The target is a bacterial hydrogenase expression/formation protein. Its binding site is mostly helical and mixes hydrophobic side chains with acidic ones.

Target sequence: MSHNILVLGVGNVLLADEGAGVRVVEQLQRRYVFPPQVELIDGGTMGLDLLGYLDDKTHLFIVDAIISRKPPGSVVIEKLSDPPAYFRQKISPHQIGLSELLAVASMQDCLPPDITLFGIVPLDLATGLEMSCEVSRAVEQVVLAVVKELALLGVEGSAVSC

Starting minibinder, 77 residues: MSEKERRRRRREAIVLLLLIAVRMVFSVVEDDGKLSEEERNSIVERLAEILKENPDVDDELRKEVIERFKKFLKLFQ

Computed backbone of the complex, before any changes:
């Protein structure tokens, strides 16, 4: 079975920890070379413009800052292969564009069947380019977690020397 | 205007109408992620009215969009 994997980072890098998902994708792009089955996308705040990237994907890895009762800097990795649950429970002000994207994609029959959320609990959402120390550490954890999950699918990334 | 361009504009209009429909759902759905049968029926009726008034949506497409939306609403039962 051939895999076609989208790694999508979302969030606003101008709002400190809200950009954590984009920062993970930036780190993956800088530190690794992946085979062509893996597409790394800095989704930023693109919203519905991302619909085209979802076509023909077997797996979607979403990396985003999330609302959770866990302490700031916590990492939550969750399979969302049952879309009804996450449409009803994971909708939040920080994820409105993503929830809408997934809902429209579902109605257009282009939602990838296997979806994994790599969530980071933010501490600081004020205007600024710097992430908190807690979230910077979590970004590193998620980079390694994404590489590990890709390897479990049989897709090896090669670390870039230097 | 070419036929290709007309089809593209029609698809774009449909995506925007689906977004409006999604926003109707999200504005009504409670913290438990559920919609009553009455709420689901009301949202479908409102979308049907919007689609009926849209000159770029023929009856066949309107029926398809409504059917997809009803299937989507079952996720909120």

The site includes target Leu48 and Leu51, a patch around Phe87, and the helical stretch from Ser99 to Gln108. All structures and binding effects here are computed, and only experiments could confirm them. Each mutant is built from and compared with the current lead, initially the starting design, and every replacement is in the binder.

## Mutant 1

What does Val22→Ala do in helix 1?

Prediction: Predicted affinity is higher. Valine rests against target Glu100 and Ala103, whereas alanine only grazes Ala103 and Met107. Binder Phe26 and Arg68 gain packing on target Ala103 and Met107, respectively, suggesting that less bulk lets the helices settle closer. Ala22 is kept.

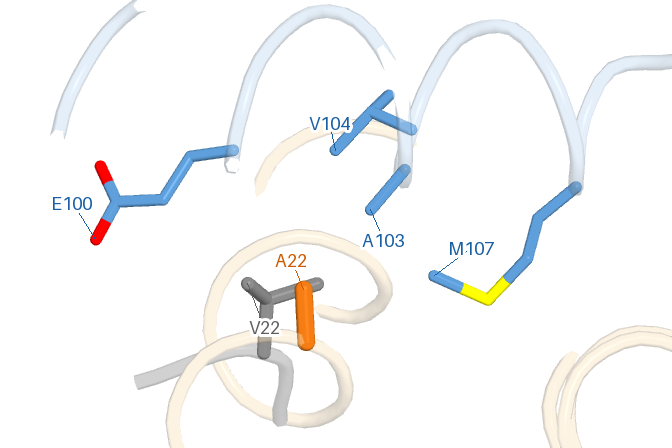
Val22→Ala near target Glu100, Ala103 and Met107, with the old side chain gray, the new one orange and target residues blue. Each close-up shows one of several predicted models, with close polar atoms joined by dashes; only those that persist from model to model count as bonds in the text.

## Mutant 2

How do Leu16→Glu, Leu19→Ser and Lys52→Ala fare together?

Prediction: They are predicted to strengthen binding. Position 19 gives up packing on target Leu48 but adds a hydrogen bond to Glu100. Binder positions 16 and 52 make no lasting contact before or after, though indirect effects remain possible. All three carry forward.

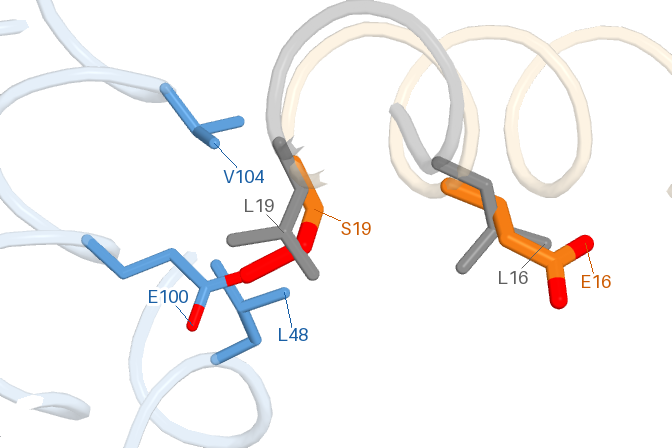
Leu19→Ser and Leu16→Glu, with target Leu48, Glu100 and Val104.

## Mutant 3

What follows from Val15→Met, Ala22→Leu and Phe76→Leu?

Prediction: There is a large predicted loss, and the current lead stays. Binder Val15 and Phe76 normally meet target Leu51 and Phe87, respectively. Crowding at position 22 is plausible, but the mutant cannot be placed reliably, so its contacts are unknown.

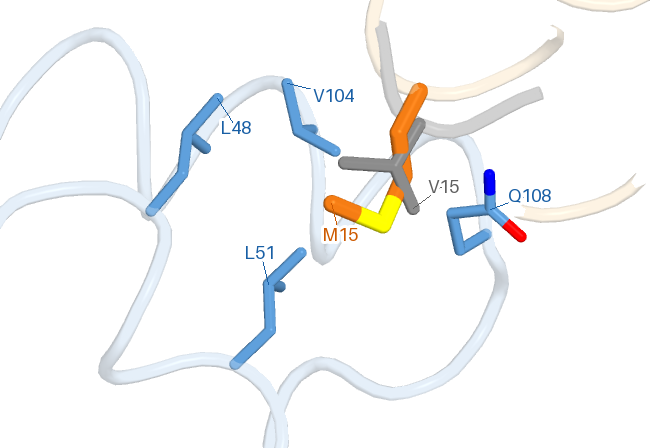
Val15→Met beside target Leu48, Leu51 and Val104.

## Mutant 4

What happens with Ala22→Met, Phe26→Glu and Phe69→Ile?

Prediction: This mutant is predicted to bind far worse and is dropped. No dependable bound arrangement emerges. Methionine may overfill position 22, while glutamate puts a charge where binder Phe26 lies against target Phe87, Ser99 and Ala103.

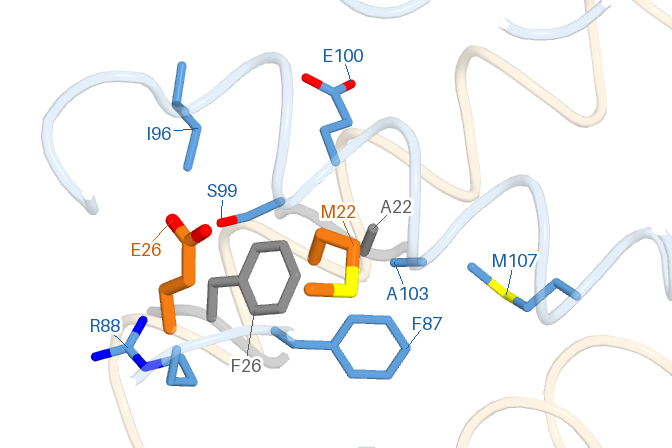
Phe26→Glu and Ala22→Met, overlaid on the earlier design's pose, with target Phe87, Glu100 and Ala103.

## Mutant 5

Do Ser19→Leu and Phe26→Leu shift binding?

Prediction: Predicted affinity is about the same, and neither is kept. Leu19 trades the hydrogen bond to target Glu100 for added packing on Leu48 and Val104. Binder position 26 retains target Phe87 and Ser99 but exchanges Ala103 for Glu100. These changes may offset one another.

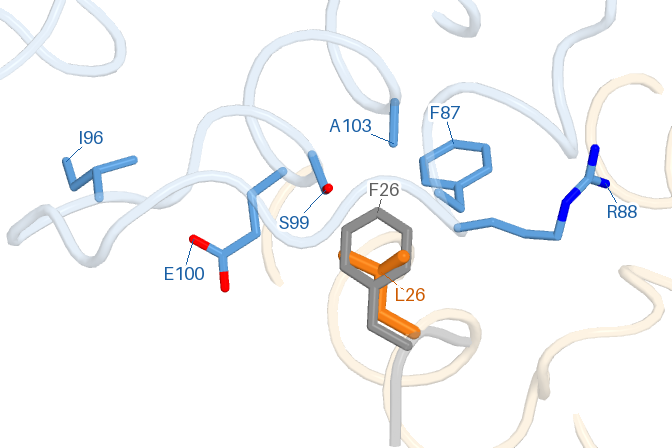
Phe26→Leu among target Phe87, Ser99, Glu100 and Ala103.

## Mutant 6

What is the effect of Ile14→Asn?

Prediction: Modelled binding is essentially unchanged, so Ile14 stays. Asparagine turns a glancing contact with target Gln108 into a hydrogen bond. Other contacts appear too, but binder Phe26, Phe72 and Phe76 all leave target Phe87, possibly cancelling any benefit.

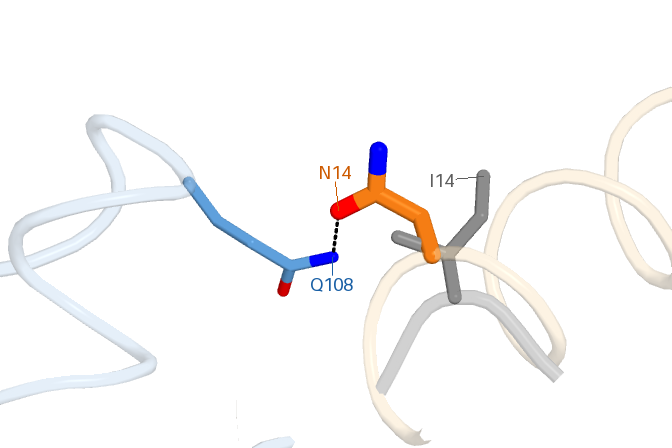
Ile14→Asn next to target Gln108.

## Mutant 7

How does helix 1 respond to Glu12→Met, Val15→Ala and Phe26→His?

Prediction: The mutant is predicted to bind more tightly and becomes the current lead. Met12 reaches target Leu48, a hydrophobic partner that glutamate does not engage. Ala15 eases off target Leu51, and His26 keeps target Phe87 while adding Lys90. Binder Arg11 gains a salt bridge to target Asp55 and a backbone hydrogen bond with Gln108, although binder Ser19 loses its hydrogen bond. No single replacement can be credited.

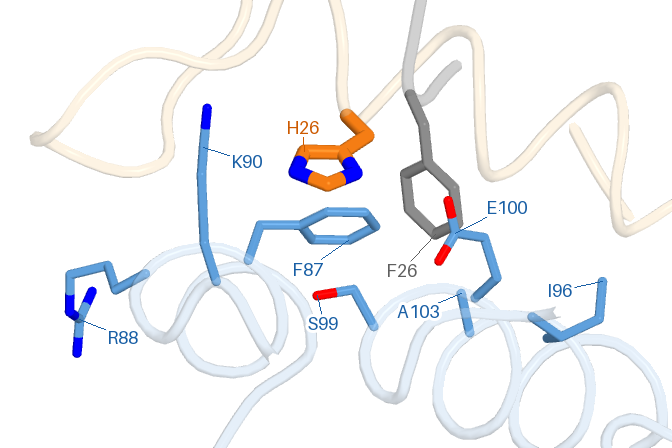
Phe26→His with target Phe87, Lys90 and Glu100.

## Mutant 8

What comes of pairing Ser19→Leu with Leu75→Asn?

Prediction: The pair gives a predicted gain, and both are kept. Serine by now only skims the target, whereas leucine nestles against its Ile96, Glu100 and Val104. Binder His26 also gains packing on target Glu100, and position 75 stays on target Pro83. Fuller hydrophobic packing may help, but mutants 2 and 5 suggest that Leu19's value depends on its surroundings.

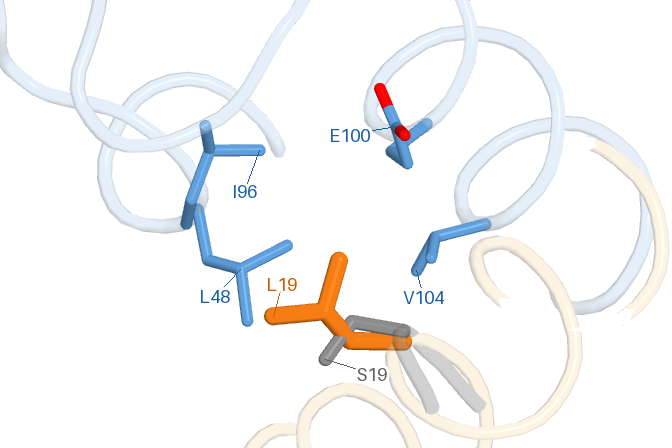
Ser19→Leu facing target Ile96, Glu100 and Val104.

## Mutant 9

Where do Ala22→Glu, His26→Tyr and Phe76→Tyr take the design?

Prediction: Predicted affinity is much lower, so none is adopted. Glu22 sits near target Glu100, where like charges probably repel. Tyr26 contacts target Arg88 and loses histidine's hydrogen bond to Glu100, while binder Val25 and Val29 come off target Phe87.

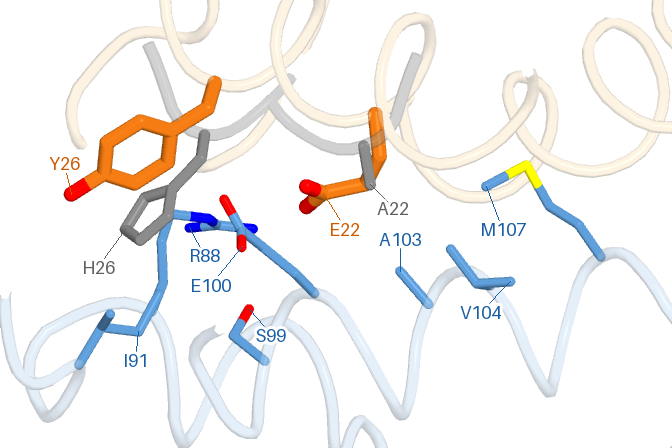
Ala22→Glu and His26→Tyr near target Arg88, Glu100 and Ala103.

## Mutant 10

How do Leu18→His, Leu19→Lys and Lys71→Leu affect binding?

Prediction: They are predicted to weaken binding sharply and are discarded. Position 18 loses target Gln108, and position 19 loses target Ile96 and Val104. Polar side chains may suit this largely hydrophobic patch poorly in this setting. The salt bridge from binder Arg68 to target Asp109 also disappears.

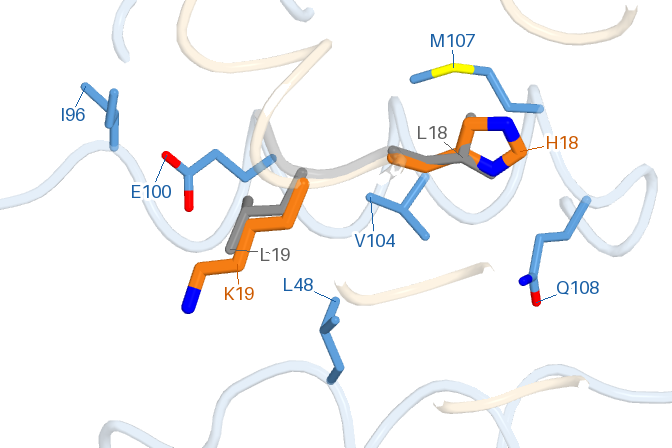
Leu19→Lys and Leu18→His with target Glu100, Val104 and Met107.

## Mutant 11

What do Arg11→Ala, Arg23→Tyr and His26→Tyr change?

Prediction: The design is predicted to bind much more weakly, and the current lead stands. Ala11 cannot form the salt bridge to target Asp55, while position 23 still touches target Glu100. Tyr26 hydrogen-bonds to the backbone of target Pro84 instead of to Glu100 and leaves Phe87. Binder Val25 and Val29 again lose their packing, hinting that Tyr26 displaces this end of the helix.

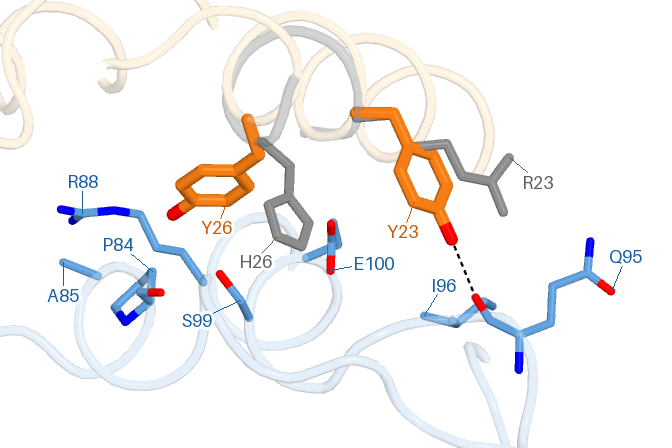
His26→Tyr and Arg23→Tyr beside target Pro84, Arg88 and Glu100.

## Mutant 12

What results from Ala15→Leu, Arg68→Ala and Asn75→Tyr?

Prediction: A large predicted loss rules them out. Ala68 lacks arginine's salt bridge to target Asp109 and its hydrogen bond to the Met107 backbone. Leu15 presses on target Val104 and Gln108, and Tyr75 moves from target Pro83 toward Pro84 and Ala103. Binder Met12 also loses target Leu48, so the added bulk may shift the binder.

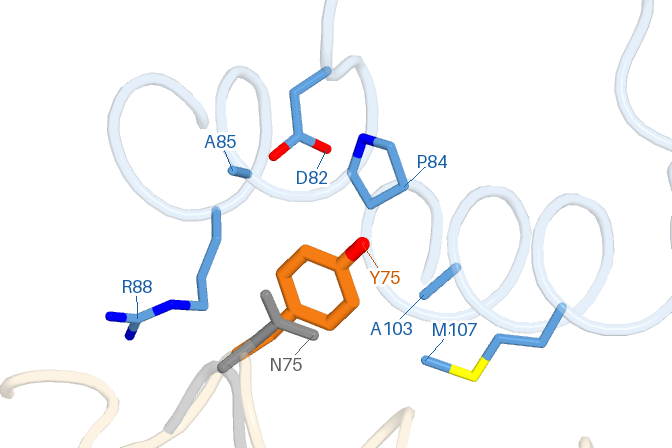
Asn75→Tyr near target Pro84, Ala85 and Arg88, with the old binder overlaid on the new pose.

## Mutant 13

Does Arg68→Lys matter in helix 3?

Prediction: Predicted affinity holds roughly steady, and Arg68 stays. Lysine keeps the packing on target Met107 without the hydrogen bond or the salt bridge to target Asp109. A long, positive side chain may therefore be enough here.

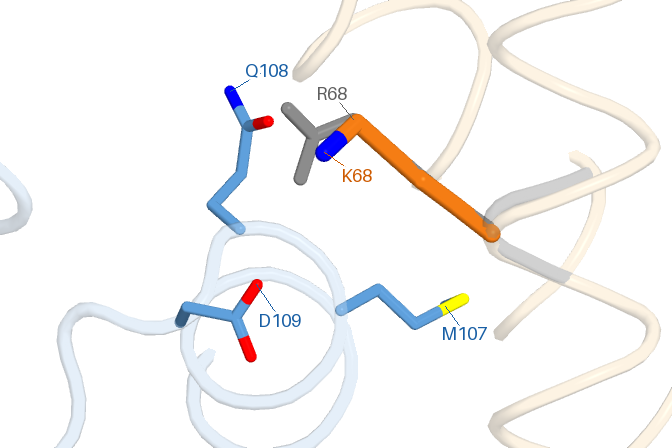
Arg68→Lys alongside target Met107, Gln108 and Asp109.

## Mutant 14

How does Leu18→Arg fare alone?

Prediction: It is predicted to bind far worse, so Leu18 remains. Leucine fits against target Val104, Met107 and Gln108, while the arginine mutant finds no trustworthy placement. Burying a longer, charged side chain there is probably costly.

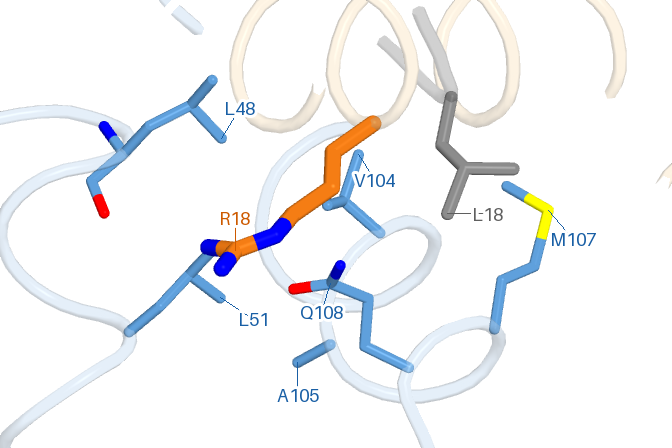
Leu18→Arg, overlaid on the earlier design's pose, with target Val104, Met107 and Gln108.

## Mutant 15

What about Arg11→Ile, Phe69→Met and Phe76→Ile?

Prediction: Predicted affinity is far lower, and the set is dropped. Position 11 loses its salt bridge to target Asp55, and position 69 now only brushes target Met107. Ile76 keeps the same target partners, Pro83, Pro84 and Phe87, so the contacts do not reveal whether losing the ring matters.

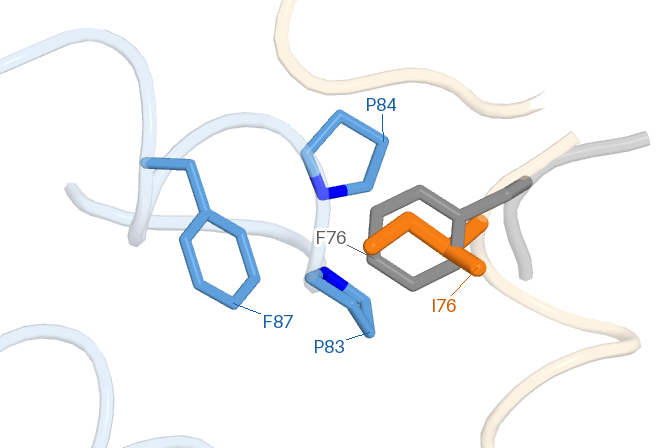
Phe76→Ile against target Pro83, Pro84 and Phe87.

## Mutant 16

How do Ala15→Ile, Ala21→Val and Phe76→Pro compare?

Prediction: Together they are predicted to weaken binding greatly and are not kept. The binding geometry is too uncertain to show why. Branched side chains may crowd places where alanine just reaches the target, and proline may distort helix 3 while removing a ring from target Phe87's patch.

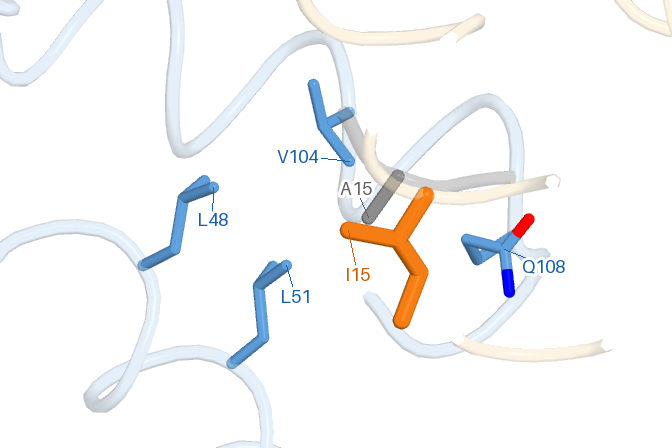
Ala15→Ile among target Leu48, Leu51, Val104 and Gln108.

## What the target wants

The best design is mutant 8, predicted to bind far more tightly than the start. It carries Glu12→Met, Val15→Ala, Leu16→Glu, Val22→Ala, Phe26→His, Lys52→Ala and Leu75→Asn, with Leu19 restored.

Final sequence: MSEKERRRRRRMAIAELLLIAARMVHSVVEDDGKLSEEERNSIVERLAEILAENPDVDDELRKEVIERFKKFLKNFQ

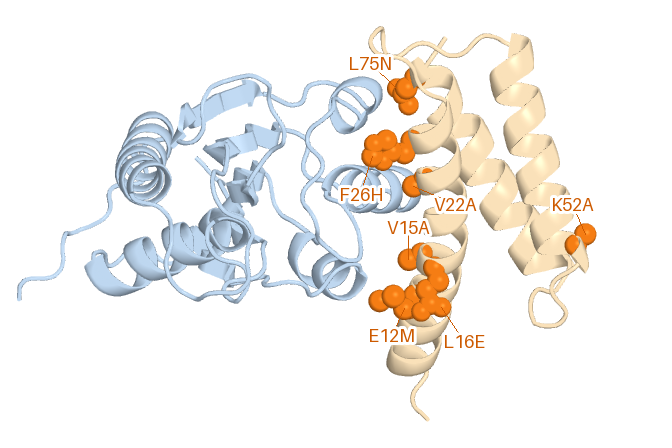
The final complex, with the target pale blue, the binder pale orange and side chains that differ from the start as orange spheres.

On binder helix 1, the predictions most clearly favor hydrophobic Leu18 against target Val104 and Met107, and small Ala22 by target Glu100. Evidence from combined replacements also supports small Ala15, hydrophobic Met12 and Leu19, positive Arg11 opposite target Asp55, and His26, which packs against target Phe87 and hydrogen-bonds to Glu100.

On helix 3, they favor a long, positive side chain at position 68 over target Met107. Binder Phe69, Phe72 and Phe76 cover the hydrophobic surface from target Met107 to Pro83 and Phe87, aided by binder Val25 and Val29.

The predictions argue against arginine at binder position 18. Less directly, they discourage bulk at 15 or 22, negative charge at 22 or 26, tyrosine at 26, and giving up Arg11 or Phe76.